Interviewer: The target is a cytosine methyltransferase from Prevotellaceae: MKKGDTAYGFQDASPCLYPILKAFAKENRRHLTPCESLLWNYLRRTRSCGYHFRRQHIIGDYIVDFACVEKKLVIEIAGAYHAEPRQAADDSLRSEWLEQRGYEVIRFSNKQVLQEIENVLREIDNRIKNK

The starting design is a 68-residue minibinder: PSAFERAKERVKEHAKGPSEELFQEIVRLLWQITPEEIEEIFLLFLKERVSPRLKRRFLYEVVRVLKQ

Computed backbone of the complex, before any changes:
């Protein structure tokens, strides 16, 4: 298993697909939604606590909203328009794929982030400190 | 003109006046060009001032083609 234990998931992407995903992730990082921006402002500050969150991070063939690779935690904002593929079932397949590789996936609604940010941060902290 | 040159032309036309017809034609042309050419078309499409949803739709079409 040459990549299941690494802090970096980009090794799973097919060679032809990775440049595409990289370009798209870069574009998304330039144009975060207000909800994503709010959460990112808090998550980027956790480096002093030893946690390194990344936004619009590539893991396998997927781009996730936020990831702490060291702790294998993925955070997604459900209902973000850029995260909705053609079929809602794709979210379940993505989560299953990530979980098979050791990632924990937690999801919050836009409403939770915008109106209940303290609860969102507490949940994230609880999940991350048990890793 | 090659499928690649036609695809580039259609992306430029789409940038000036987005339409579903042009979008679907661009997608159809992706199946006729190389992965390297697809990457170039994708980068051109990302520069358009269109909705993030449309850019994500296009990403998924590109992913579908490249995973064949």
């Amino acid at each position: 298993m040459k990549k299941g234990d690494t802090a970096y998931g980009f090794q799973d992407a097919s060679p032809c697909l990775y440049p595409i995903l990289k370009a798209f992730a870069k574009e998304n990082r330039r144009h975060l939604t207000p909800c994503e921006s709010l959460l990112w402002n808090y998550l980027r500050r956790t480096r002093s606590c030893g946690y390194h969150f990344r936004r619009q991070h590539i893991i396998g063939d997927y781009i996730v909203d936020f990831a702490c690779v060291e702790k294998k935690l993925v955070i997604e904002i459900a209902g973000a328009y850029h995260a909705e593929p053609r079929q809602a079932a794709d979210d379940s397949l993505r989560s299953e794929w990530l979980e098979q590789r050791g990632y924990e996936v937690i999801r919050f609604s836009n409403k939770q982030v915008l109106q209940e940010i303290e609860n969102v941060l507490r949940e994230i902290d609880n999940r991350i400190k048990n890793k | 003109p090659s499928a690649f040159e036609r695809a580039k032309e259609r992306v430029k036309e789409h940038a000036k006046g987005p339409s579903e017809e042009l979008f679907q034609e661009i997608v159809r042309l992706l199946w006729q060009i190389t992965p390297e050419e697809i990457e170039e078309i994708f980068l051109l499409f990302l520069k358009e001032r269109v909705s993030p949803r449309l850019k994500r739709r296009f990403l998924y079409e590109v992913v579908r083609v490249l995973k064949q």

Where do they meet?

Designer: Binder helices 3 and 4 cover a hydrophobic patch around the target's Leu17, Ile20 and Phe24, bordered by its charged Glu27, Asp61 and Arg86. Every structure and binding outcome here is computed, not measured.

Interviewer: In helix 3, Leu46 touches target Ala23 and Phe24. What does Leu46Phe do?

Designer: It is predicted to weaken binding greatly. No reliable pose emerges, so crowding by the ring is only a guess.

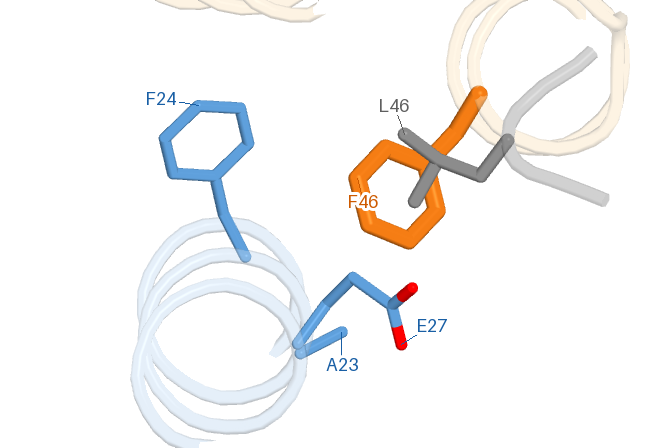
Leu46Phe near target Ala23, Phe24 and Glu27, with the old side chain gray, the new one orange and target residues blue. In every panel, a dashed line is a polar contact in that particular model; a bond that most other predictions lack is treated as absent in the text.

Interviewer: In helix 4, Arg56 rests against target Phe24. What about Arg56Ile?

Designer: That mutant is predicted to bind worse. Its placement is uncertain, but isoleucine may lack the necessary reach or charge.

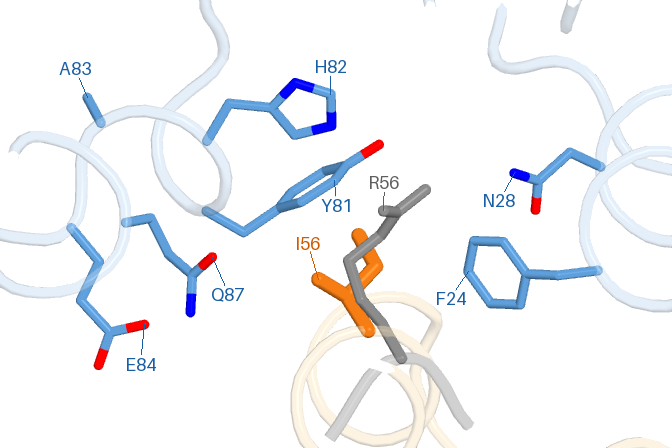
Arg56Ile with target Phe24, Asn28 and Tyr81.

Interviewer: And Arg56Phe, offering that same phenylalanine a ring?

Designer: Also a predicted loss, again without a dependable pose. Hydrophobic bulk apparently cannot replace this arginine.

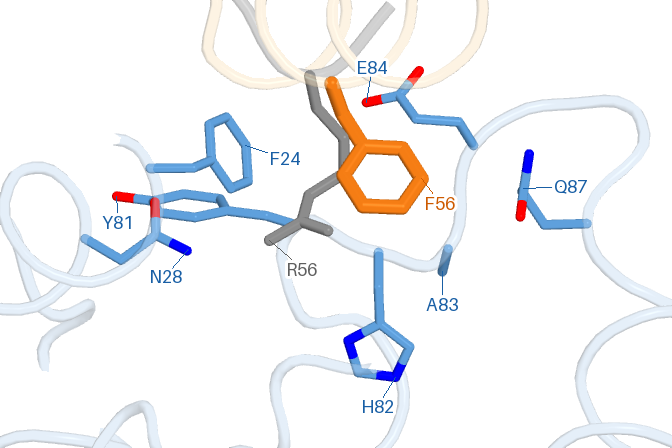
Arg56Phe with target Phe24, Asn28 and Tyr81.

Interviewer: Pro52, in helix 4, has no stable contact with the target. How does Pro52Arg fare?

Designer: It is predicted to bind far more tightly and becomes the baseline, the design to beat. Arginine touches target Phe24, hydrogen-bonds to the target's Asn28 and His31 backbone, and forms a salt bridge with its Glu36. Reaching this polar edge probably helps, as might removing proline.

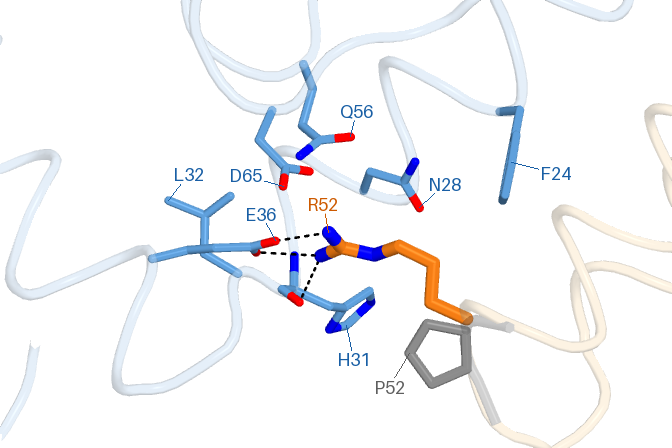
Pro52Arg near target Asn28, His31 and Glu36, with the old binder laid onto the new pose.

Interviewer: Further along helix 4, Leu59 now touches target Leu21 and Phe24. What of Leu59Phe?

Designer: It is predicted to strengthen binding and is carried forward. The ring keeps both neighbors and adds target Ile20 and Ile63, likely filling the hydrophobic patch more completely.

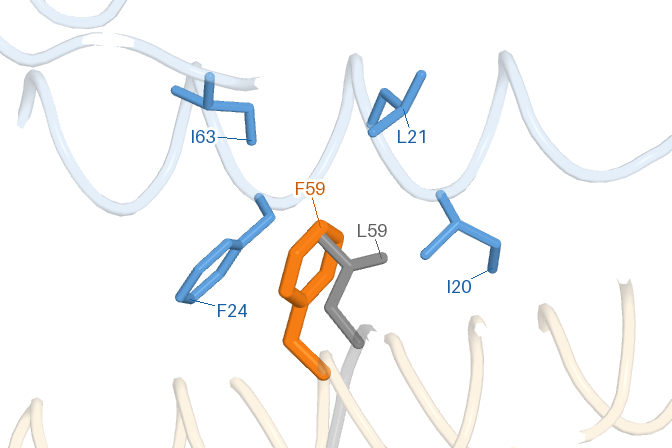
Leu59Phe among target Ile20, Leu21, Phe24 and Ile63.

Interviewer: What if Phe59Ile puts a branched side chain among those neighbors?

Designer: The predicted loss is large. Isoleucine retains target Ile20 and Phe24 but misses Leu21 and Ile63, suggesting that size and shape matter alongside hydrophobicity.

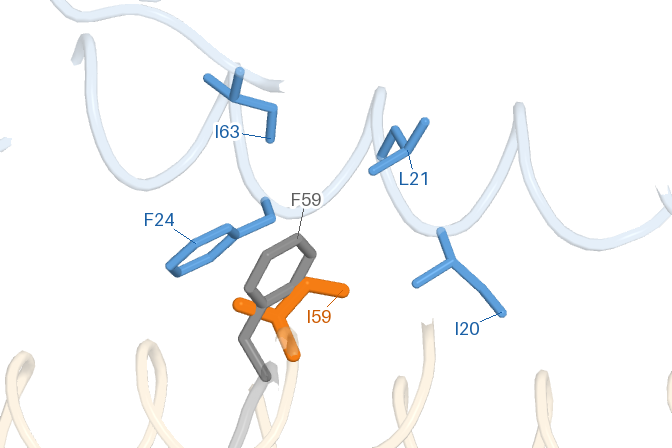
Phe59Ile among target Ile20, Leu21, Phe24 and Ile63.

Interviewer: Binder Lys55 forms a salt bridge with target Glu27. What happens with Lys55Ile?

Designer: This mutant is predicted to bind much more weakly. Isoleucine touches target Phe24, but the bridge disappears and binder Phe59 loses target Ile63. The new nonpolar contact seems a poor trade.

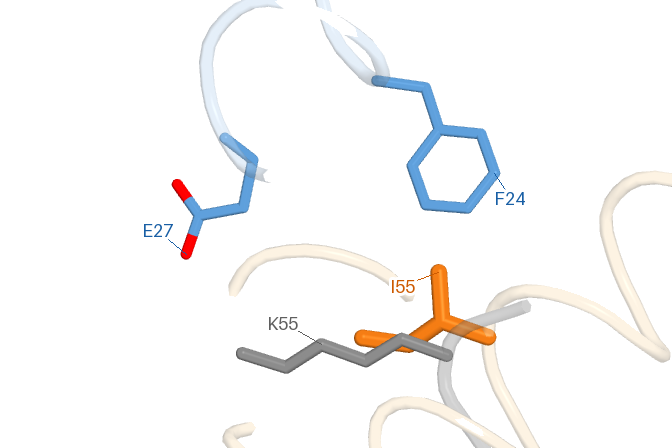
Lys55Ile beside target Phe24 and Glu27.

Interviewer: Binder Arg56 now lies against target Phe24 and Tyr81. How about Arg56Lys?

Designer: Predicted binding is about the same, so arginine stays. Lysine keeps only the Phe24 contact. Given the isoleucine and phenylalanine results on the starting design, a long, positive side chain appears to be what counts.

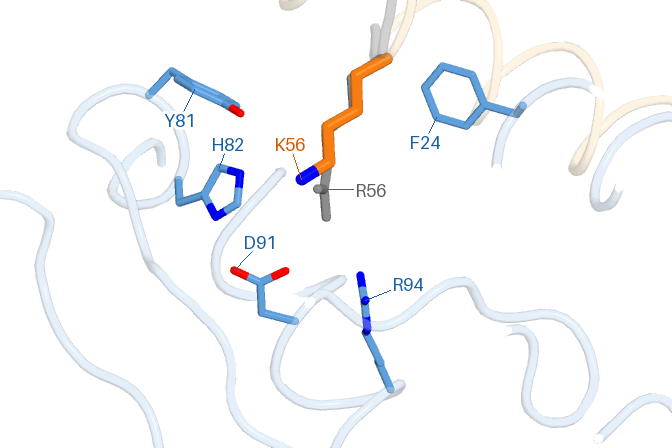
Arg56Lys near target Phe24 and Tyr81.

Interviewer: Binder Phe59 sits in the hydrophobic patch, while binder Glu61 grazes target Arg86. What does Phe59Leu + Glu61Asp give?

Designer: The pair is predicted to diminish binding. Aspartate forms a salt bridge with target Arg86, but leucine loses target Ile20 and Ile63. The missing ring may be responsible, though this mutant cannot separate the mutations.

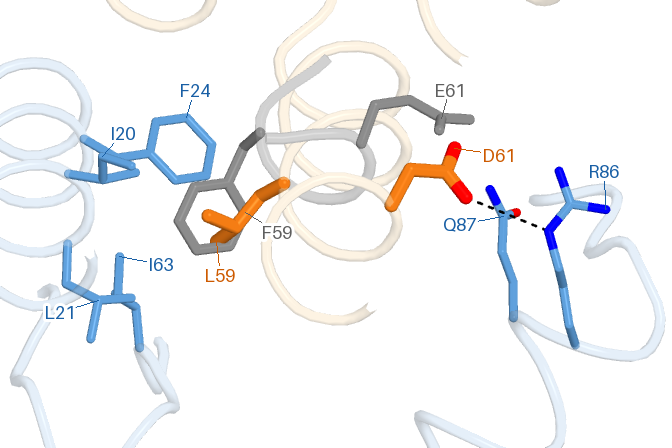
Phe59Leu + Glu61Asp with target Ile20, Phe24, Ile63 and Arg86.

Interviewer: Binder Arg57 only brushes target Glu84. And Arg57Tyr?

Designer: There is no clear predicted change, and it is not kept. Tyrosine merely skims target Glu84 and Gln87, probably burying too little surface to matter.

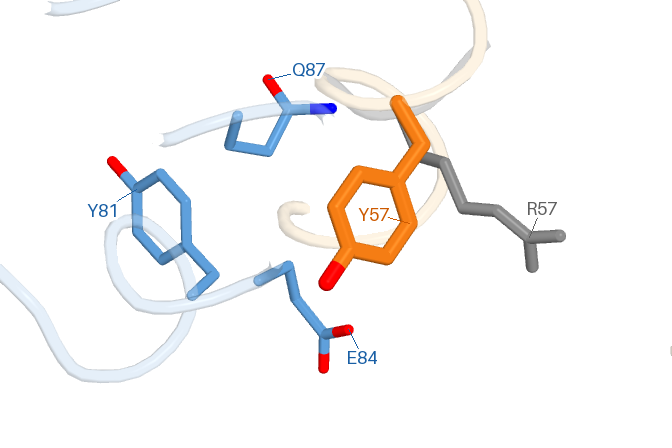
Arg57Tyr near target Tyr81, Glu84 and Gln87.

Interviewer: Binder Leu46 currently meets target Ala23, Phe24 and Glu27. What about Leu46His?

Designer: It is predicted to bind far worse. Histidine loses target Ala23, binder Lys55 loses its salt bridge, and binder Arg56 leaves target Phe24 and Tyr81. Since phenylalanine also fares badly, this spot may suit leucine's shape better than a flat ring.

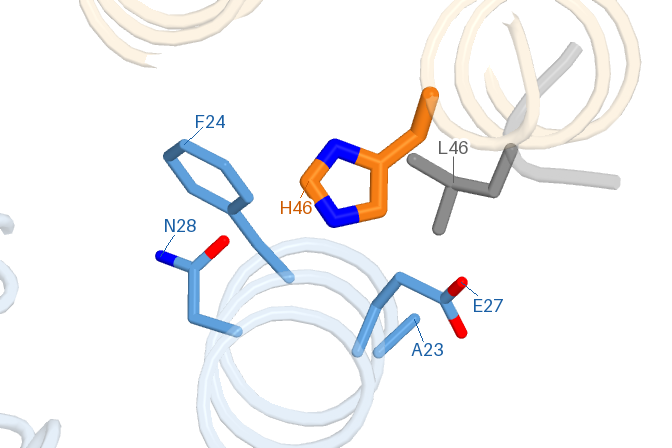
Leu46His beside target Ala23, Phe24 and Glu27.

Interviewer: Binder Arg52 engages target Asn28 and Glu36, and binder Arg64 sits near target Arg86. How does Arg52Asn + Arg64Phe compare?

Designer: Together they are predicted to boost binding, and both join the baseline. Asparagine only grazes target Glu27 and His31, while phenylalanine lies against target Arg86. Replacing repulsion between positive charges with ring packing plausibly outweighs the lost polar bonds, but neither mutation is tested alone.

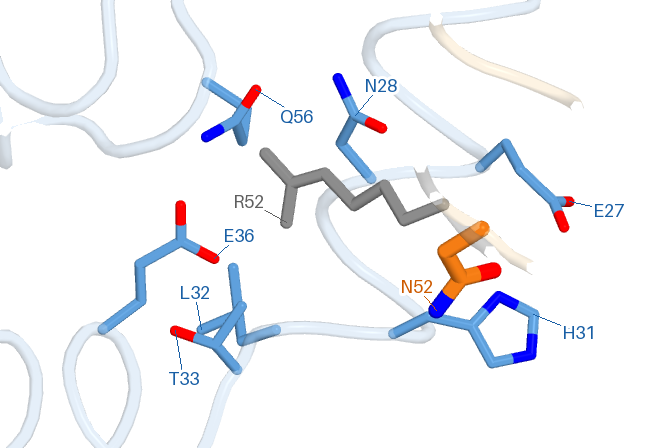
Arg52Asn near target Glu27, Asn28, His31 and Glu36.

Interviewer: Binder Phe59 still touches target Ile20, Leu21, Phe24 and Ile63. What does Phe59Leu do by itself?

Designer: It brings a large predicted loss. Leucine holds only target Phe24, which supports the idea that the ring anchors the binder by spanning the patch.

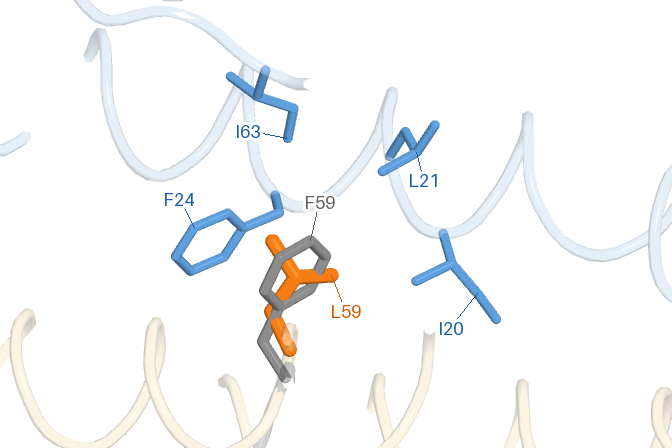
Phe59Leu among target Ile20, Leu21, Phe24 and Ile63.

Interviewer: In helix 3, Leu43 hardly reaches target Ala23. What of Leu43Phe?

Designer: Predicted binding holds level, so leucine stays. The ring does settle against Ala23, but such a peripheral contact may offer little.

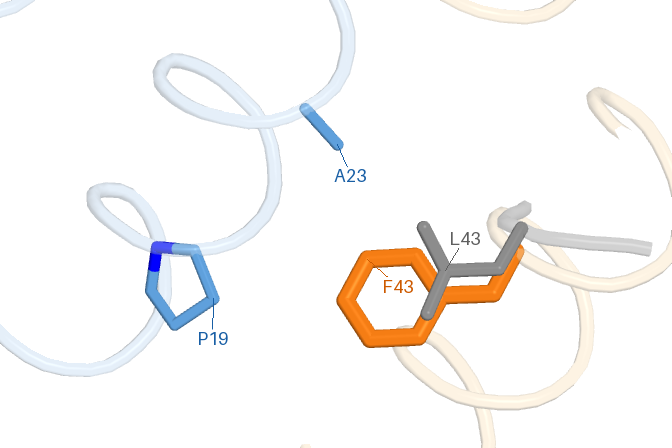
Leu43Phe near target Pro19 and Ala23.

Interviewer: Binder Phe42 covers target Ile20, Ala23 and Phe24, and binder Glu61 now pairs with target Arg86. What follows from Phe42Leu + Glu61Arg?

Designer: The mutant is predicted to bind much more weakly. The pose shifts, leucine keeps only target Ile20, and arginine gives up the salt bridge, just brushing target Asp90. Reduced packing and reversed charge could both contribute.

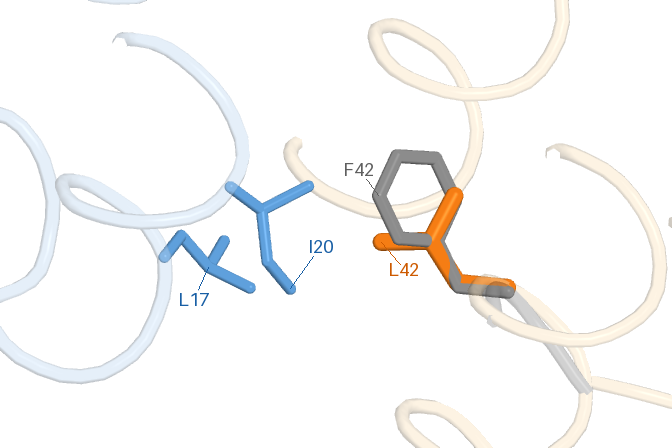
Phe42Leu near target Leu17 and Ile20, with the old binder laid onto the new pose.

Interviewer: Near the end of helix 4, Leu66 touches target Cys16, Leu17 and Ile20. And Leu66Val?

Designer: The prediction is essentially unchanged, and the baseline stands. Valine keeps target Cys16 and Leu17 but loses Ile20, perhaps tolerably because other binder residues cover it.

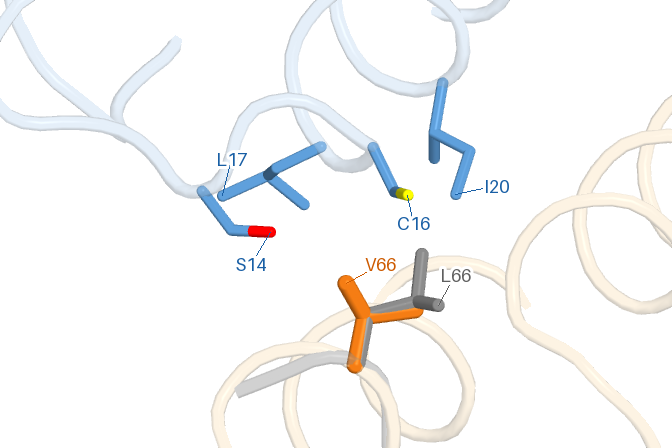
Leu66Val beside target Cys16, Leu17 and Ile20.

Interviewer: Binder Phe64 leans on target Arg86. How does Phe64His fare?

Designer: It is predicted to bind about equally well, so phenylalanine remains. Histidine also lies against Arg86 and adds a hydrogen bond, suggesting that either ring suits this charged edge.

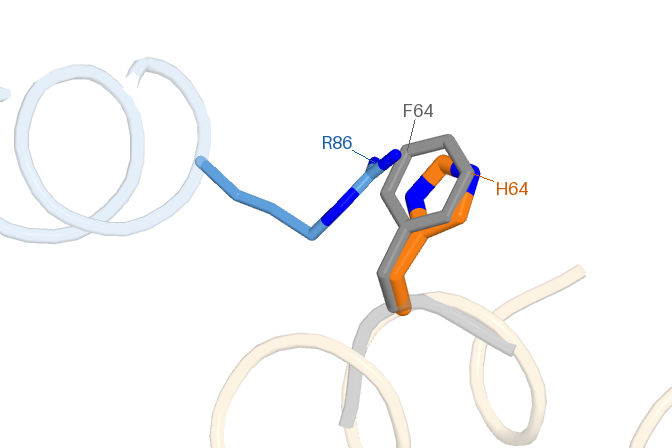
Phe64His beside target Arg86.

Interviewer: Which design comes out best overall?

Designer: The one carrying Pro52Asn + Leu59Phe + Arg64Phe, which is predicted to bind far more tightly than the start: PSAFERAKERVKEHAKGPSEELFQEIVRLLWQITPEEIEEIFLLFLKERVSNRLKRRFFYEVVFVLKQ

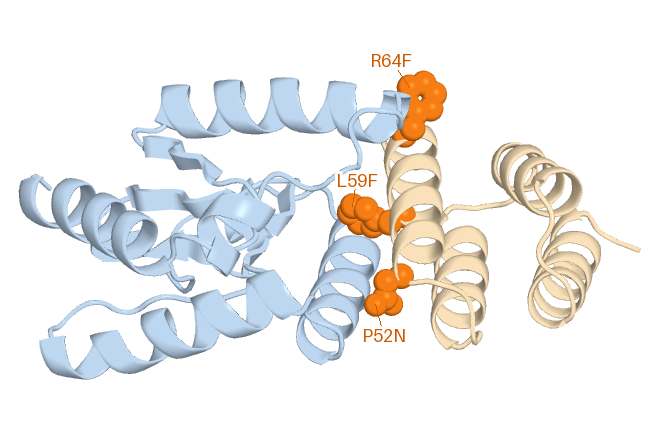
The whole final complex, with the target pale blue, the binder pale orange and side chains that differ from the start as orange spheres.

Interviewer: What does this target want from a binder?

Designer: The predictions favor a closely fitted hydrophobic center over target Ile20 and Phe24: phenylalanine at binder position 59, leucine at 46 and probably phenylalanine at 42. Around it, they favor binder Lys55 paired with target Glu27, and a long, positive side chain at 56. Facing target Arg86, a ring at binder position 64 and an acid at 61 look suitable, though that evidence rests largely on paired mutations. At binder position 52, arginine is strongly favored over proline, yet the best design carries asparagine, so arginine's polar bonds seem dispensable.

Binder positions 43, 57 and 66 tolerate the substitutions tried. The predictions argue against rings at 46, smaller side chains at 59, and trading the charges at 55 or 56 for hydrophobic groups.